Researcher: The starting design is an antibody Fv against a bacterial SHOCT domain-containing protein.

Target, possibly one domain of the protein: MSILLLKLRGNPTLNRTIWPPELYIYDDLLTYRKRKWFVVREVTISYNQIAQATLHHSLLFAHLEIVTTGTDDLIVKYMGKKTGVRAKKILDQKLYHAHSKLHQEGEVDHSKMNVYEKGLNRYRELLNRGKITKKEYEKKKRDLLKRVE

Starting design: VH: EVQLQESGPSLVKPSQTLSLTCSVTGDSITSDFWSWIRKFPGNKLEYMGYIDFDGITSYHPSLKSRISITRDTSKNQHYLQLSSVTTEDTATYYCANDDGEYWGEGTLVTVSA VL: DIVLTQSPATLSVTPGDSVSLSCRASQSEGTLIHWYQQKSHESPRLLIKYIIFLNSGIPSRFSGSGSGTDFTLSINSVETEDFGMYFCQQDDEGDDTFGGGTKLEIK

How does it sit?

Modeller: Take the structures and binding effects as computed predictions, plausible but unmeasured. H: and L: mark the antibody's heavy and light chains, target residues have no prefix, and numbering is sequential along each chain.

Acidic side chains surround a positively charged target helix. H:Asp52 and H:Asp54 form salt bridges with Lys81, L:Asp91 and L:Asp96 with Lys82, and H:Asp98 and H:Asp99 with Arg86 and Lys89. Heavy-chain aromatics cover Val85 and His57, while the light chain lies against Leu5, Leu6 and Ile90. This design is the first incumbent, the best so far, from which candidates are made.

Researcher: Does a candidate with H: isoleucine 56 to threonine and L: leucine 32 to methionine bind less well than the incumbent?

Modeller: Yes, far less well, by prediction. H:Ile56 rests on Leu59, and L:Leu32 on Leu6 and Arg86. The candidate cannot be placed reliably. Polar threonine or flexible methionine may cover those leucines poorly, but their effects cannot be separated.

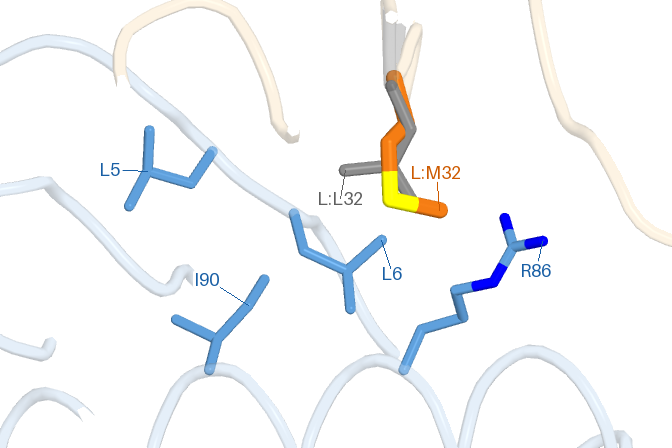
L: leucine 32 to methionine beside Leu5, Leu6, Arg86 and Ile90, with the old side chain gray, the new orange and target residues blue. These views use one predicted model apiece and draw its polar contacts as dashes; a bond that most other predictions lack is treated as absent in the text.

Researcher: Do H: aspartate 54 to threonine and L: isoleucine 51 to threonine give better affinity?

Modeller: No, predicted affinity is much poorer, and no dependable pose emerges. Threonine lacks the charge with which H:Asp54 pairs with Lys81, and offers Leu5 less hydrophobic surface than L:Ile51 does. Either loss could matter.

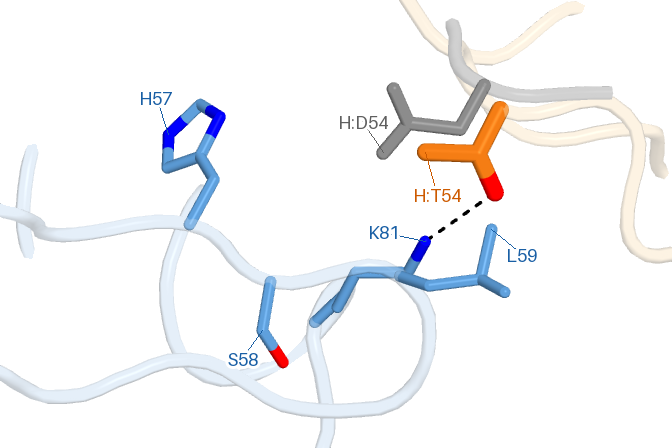
H: aspartate 54 to threonine, with His57, Ser58, Leu59 and Lys81.

Researcher: Would you expect H: tyrosine 50 to aspartate and L: leucine 32 to aspartate to destabilise the complex?

Modeller: Yes, it is likely destabilised severely. The original residues lie against Lys82 and against Leu6 and Arg86, respectively; where the aspartates would sit is uncertain. Lysine and arginine have long hydrocarbon stems, so packing may be worth more here than extra negative charge.

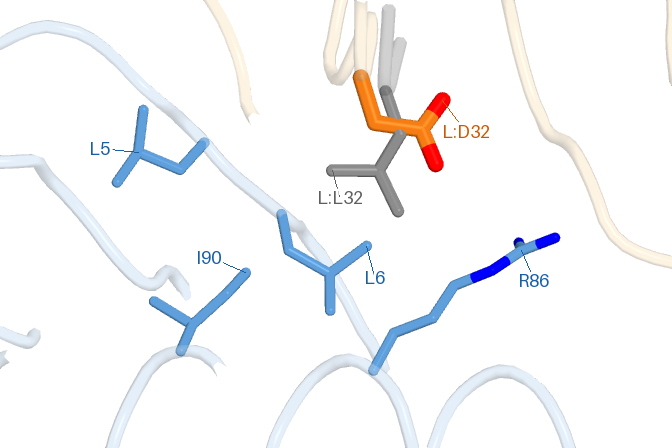
L: leucine 32 to aspartate, with Leu5, Leu6, Arg86 and Ile90.

Researcher: Predict how H: aspartate 98 to serine and L: tyrosine 50 to phenylalanine shift affinity.

Modeller: Downward; affinity likely drops sharply. In the third heavy loop, H:Asp98 pairs with Arg86 and Lys89, which L:Tyr50 also touches, along with Ile90. The candidate's position is unresolved. Losing the charge is a plausible cause, although the tyrosine hydroxyl goes too.

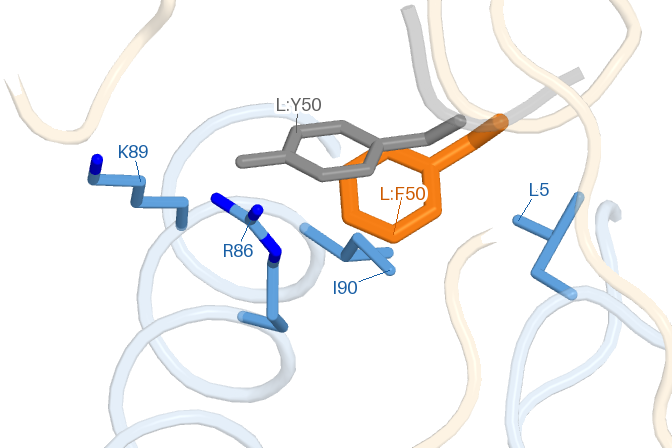
L: tyrosine 50 to phenylalanine, overlaid on the earlier design's pose, with Leu5, Arg86, Lys89 and Ile90.

Researcher: Would H: tyrosine 50 to histidine and H: aspartate 99 to serine raise or lower binding?

Modeller: Lower it greatly, most likely, leaving no trustworthy pose. Histidine offers Lys82 a smaller ring, and serine cannot replace the salt bridges from H:Asp99 to Arg86 and Lys89. Both may loosen the hold on the helix.

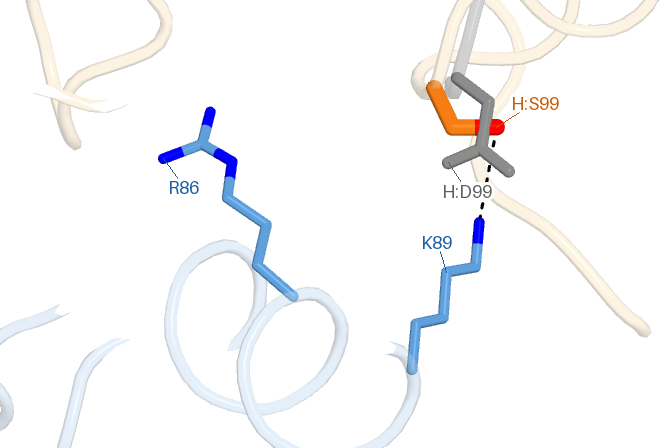
H: aspartate 99 to serine, with Arg86 and Lys89.

Researcher: With L: isoleucine 52 to valine and L: glutamate 93 to asparagine, does the antibody bind less well?

Modeller: Yes, it is predicted to bind far less well. L:Ile52 meets Leu5 and Asp27, while L:Glu93 hydrogen-bonds to the backbone and side chain of Thr83. That is near the helix's start, where negative charge is generally favourable. Both replacements are shorter and may not reach, though there is no reliable structure to check.

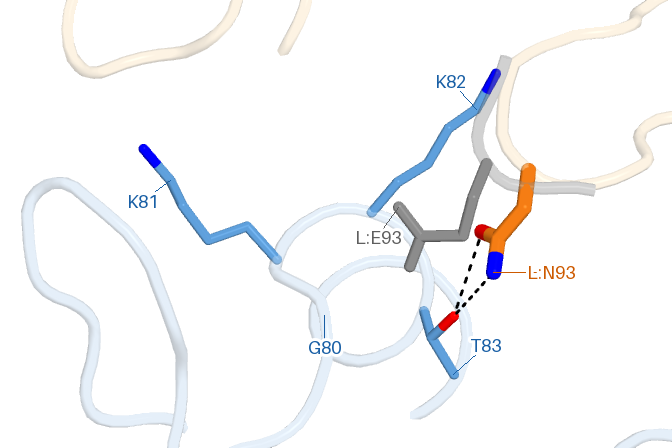
L: glutamate 93 to asparagine, with Gly80, Lys81, Lys82 and Thr83.

Researcher: Do H: aspartate 54 to glutamate and L: aspartate 95 to histidine give better affinity than the incumbent has?

Modeller: Yes, better predicted affinity, and both are carried forward. H:Glu54 keeps the Lys81 salt bridge, adds a hydrogen bond to His57 and leans on Leu59. Its extra methylene seems to supply reach while preserving charge. Neither L:Asp95 nor L:His95 makes a lasting target contact, but an indirect contribution remains possible.

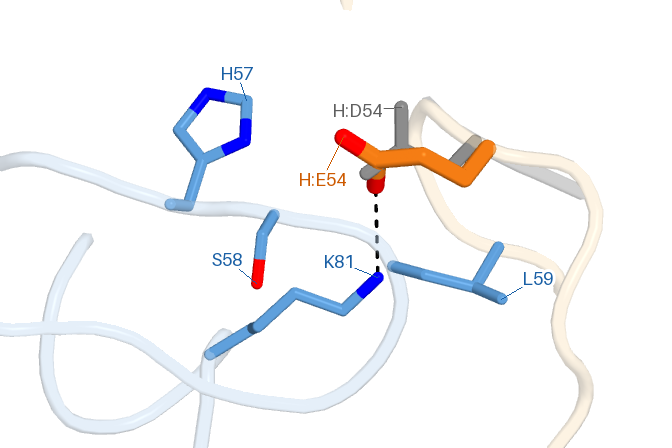
H: aspartate 54 to glutamate, with His57, Ser58, Leu59 and Lys81.

Researcher: Would H: phenylalanine 33 to tryptophan and H: phenylalanine 53 to histidine destabilise the complex?

Modeller: No, stability likely stays about the same, so the incumbent remains. H:Trp33 covers Lys81, Lys82 and Val85 as phenylalanine does. H:His53 gives up Val85 and only grazes His57, and H:Glu54 loses His57 and Leu59. The contacts do not explain why these losses cost so little.

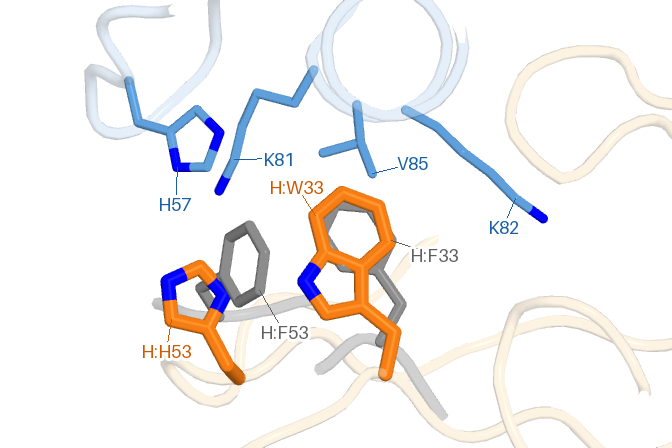
H: phenylalanine 33 to tryptophan and H: phenylalanine 53 to histidine, with His57, Lys81, Lys82 and Val85.

Researcher: Which way do H: aspartate 32 to asparagine and L: tyrosine 50 to tryptophan shift affinity?

Modeller: Upward; affinity likely rises, making this the incumbent. L:Trp50 keeps Lys89 and Ile90 and exchanges Arg86 for Gln93, further along the helix. L:Leu32 gains Ile90, though L:Glu29 loses Lys7. H:Asn32 just brushes Lys89, where aspartate has no consistent contact. The broader ring may improve packing, but neither mutation is tested alone.

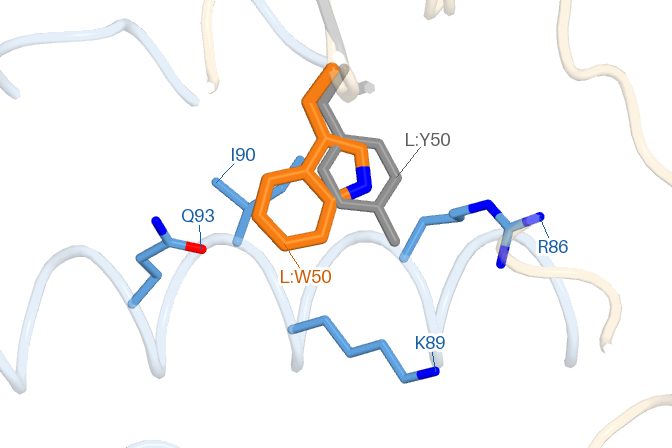
L: tyrosine 50 to tryptophan, with Arg86, Lys89, Ile90 and Gln93.

Researcher: Relative to that incumbent, would L: tryptophan 50 to tyrosine and L: glutamate 93 to proline raise or lower binding?

Modeller: Lower it, most likely. Tyrosine trades Gln93 back for Arg86, and L:Leu32 loses Ile90. L:Pro93 touches only Lys82, giving up Gly80 and both hydrogen bonds to Thr83. Packing and polar losses may both contribute.

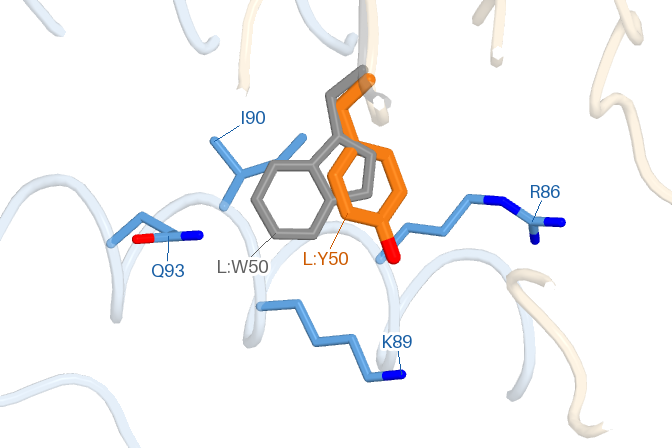
L: tryptophan 50 to tyrosine, with Arg86, Lys89, Ile90 and Gln93.

Researcher: Does the candidate with H: glutamate 54 to arginine and L: tryptophan 50 to leucine bind less well?

Modeller: Yes, modelled binding is far weaker, with no convincing placement. Arginine puts positive charge where glutamate pairs with Lys81, probably causing repulsion. Leucine may also be too small to span Lys89, Ile90 and Gln93 as tryptophan does.

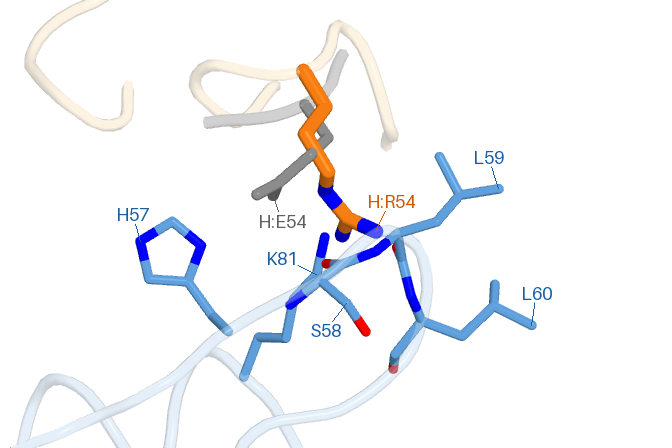
H: glutamate 54 to arginine, overlaid on the earlier design's pose, with His57, Leu59 and Lys81.

Researcher: Do H: glutamate 101 to aspartate and L: isoleucine 52 to leucine improve affinity?

Modeller: Yes, computed affinity is better, and both join the incumbent. In the second light loop, L:Leu52 retains Leu5 and Asp27 and also reaches Ile3. Branching further from the backbone may suit this hydrophobic patch. H:Asp101, like the glutamate, has no persistent target contact, so its share is unknown.

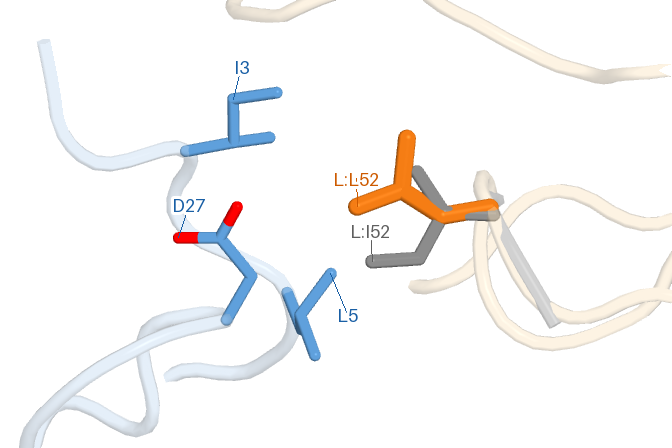
L: isoleucine 52 to leucine, with Ile3, Leu5 and Asp27.

Researcher: Would you expect L: leucine 32 to proline and L: isoleucine 51 to valine to destabilise the complex?

Modeller: Yes, likely by a large margin. L:Leu32 touches Leu5, Leu6, Arg86 and Ile90, linking strand and helix; proline keeps only Leu6. L:Val51 leaves Leu5 and merely skims Ile3 and Leu4. Although L:Phe53 picks up Leu5, L:Trp50 loses Gln93. The smaller residues probably leave this region underfilled.

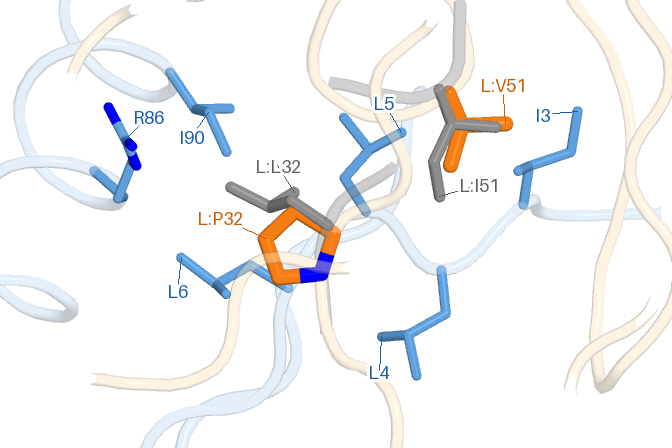
L: leucine 32 to proline and L: isoleucine 51 to valine, with Ile3, Leu4, Leu5, Leu6, Arg86 and Ile90.

Researcher: Predict the shift when L: tryptophan 50 to tyrosine and L: glutamate 93 to proline are applied to the present incumbent.

Modeller: Downward; affinity likely falls steeply. The antibody shifts, and neither new residue holds a target contact, whereas the originals engage the helix around Ile90 and Thr83. Hydrogen bonds from H:Tyr47 to Lys82 and H:Asp98 to Arg86 also disappear. The pair thus fares poorly in both backgrounds, perhaps because it weakens two anchors at once.

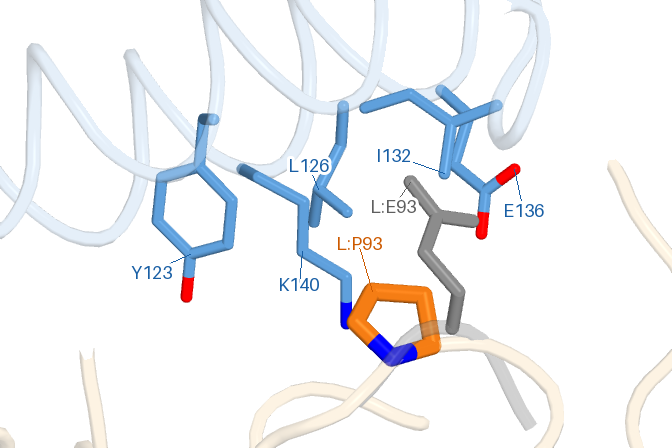
L: glutamate 93 to proline, with the old binder overlaid on the new pose, near Tyr123, Leu126, Ile132, Glu136 and Lys140.

Researcher: Would H: phenylalanine 53 to leucine and L: aspartate 96 to tyrosine raise or lower binding?

Modeller: Most likely lower it a great deal; the arrangement of the complex becomes uncertain. H:Phe53 lies across His57 and Val85, and L:Asp96 pairs with Lys82. An earlier candidate tolerates H:His53 alongside H:Trp33, which tentatively points to bulky, uncharged tyrosine as the larger problem.

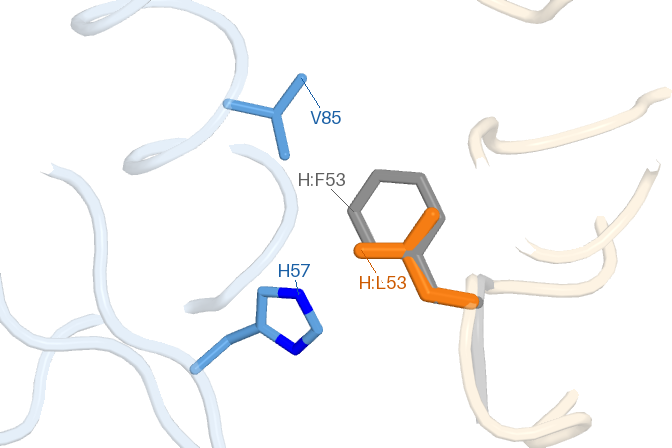
H: phenylalanine 53 to leucine, with His57 and Val85.

Researcher: Does a candidate with H: tyrosine 50 to histidine and H: isoleucine 56 to phenylalanine bind less well?

Modeller: Yes, less well in the prediction. H:Phe56 keeps Leu59 and adds Leu60, but H:His50 scarcely reaches Lys82, against which tyrosine rests. The extra hydrophobic contact may not repay that loss. Every candidate replacing H:Tyr50 fares worse, though each carries a second mutation.

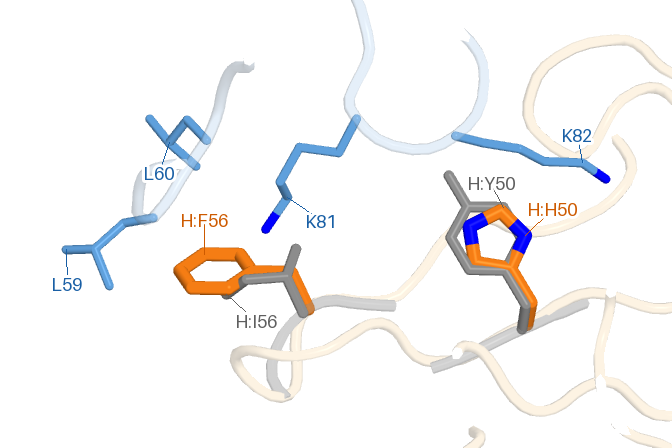
H: isoleucine 56 to phenylalanine and H: tyrosine 50 to histidine, with Leu59, Leu60, Lys81 and Lys82.

Researcher: Do H: phenylalanine 53 to proline and L: glutamate 93 to proline give better affinity?

Modeller: No, expected affinity is much poorer. The pose changes: H:Pro53 loses His57 and Val85, and L:Pro93 meets Leu126 and Ile132 instead of the Thr83 region. Hydrogen bonds from H:Tyr47 to Lys82 and H:Glu54 to His57 go too. Besides removing useful side chains, the prolines may distort their loops.

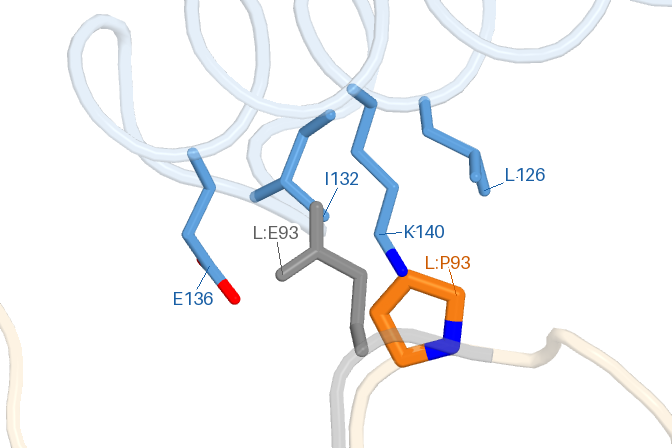
L: glutamate 93 to proline, with the old binder overlaid on the new pose, near Leu126, Ile132, Glu136 and Lys140.

Researcher: Which design is best overall?

Modeller: The incumbent, carrying H:Asn32, H:Glu54, H:Asp101, L:Trp50, L:Leu52 and L:His95. It is predicted to bind far better than the starting design, and its interface is modelled with confidence.

Its sequence: VH: EVQLQESGPSLVKPSQTLSLTCSVTGDSITSNFWSWIRKFPGNKLEYMGYIDFEGITSYHPSLKSRISITRDTSKNQHYLQLSSVTTEDTATYYCANDDGDYWGEGTLVTVSA VL: DIVLTQSPATLSVTPGDSVSLSCRASQSEGTLIHWYQQKSHESPRLLIKWILFLNSGIPSRFSGSGSGTDFTLSINSVETEDFGMYFCQQDDEGHDTFGGGTKLEIK

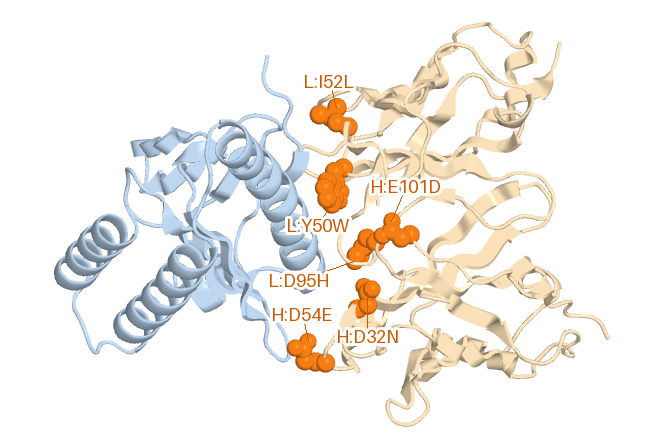
The whole final complex, target pale blue and binder pale orange, with side chains that differ from the start as orange spheres.

Researcher: What does this target want from a binder?

Modeller: The predictions favour acidic side chains around its basic helix: H:Asp52 and H:Glu54 for Lys81, and H:Asp98, H:Asp99, L:Asp91 and L:Asp96 shared among Lys82, Arg86 and Lys89. Glutamate's length appears useful at H:Glu54, which also reaches His57, and at L:Glu93, which hydrogen-bonds to Thr83.

They also favour substantial packing beside those charges. That means aromatics at H:Phe33, H:Tyr50 and H:Phe53 around Lys82 and Val85, and a broad ring at L:Trp50 over Lys89, Ile90 and Gln93. Large aliphatic side chains suit L:Leu32, L:Ile51 and L:Leu52 around Leu5, and H:Ile56 against Leu59.

They disfavour removing the salt-bridging acids, placing positive charge beside Lys81, swapping packing residues for small or polar ones, and putting proline at the contact positions tried. Because the mutations come in pairs, each preference at a single position remains an inference.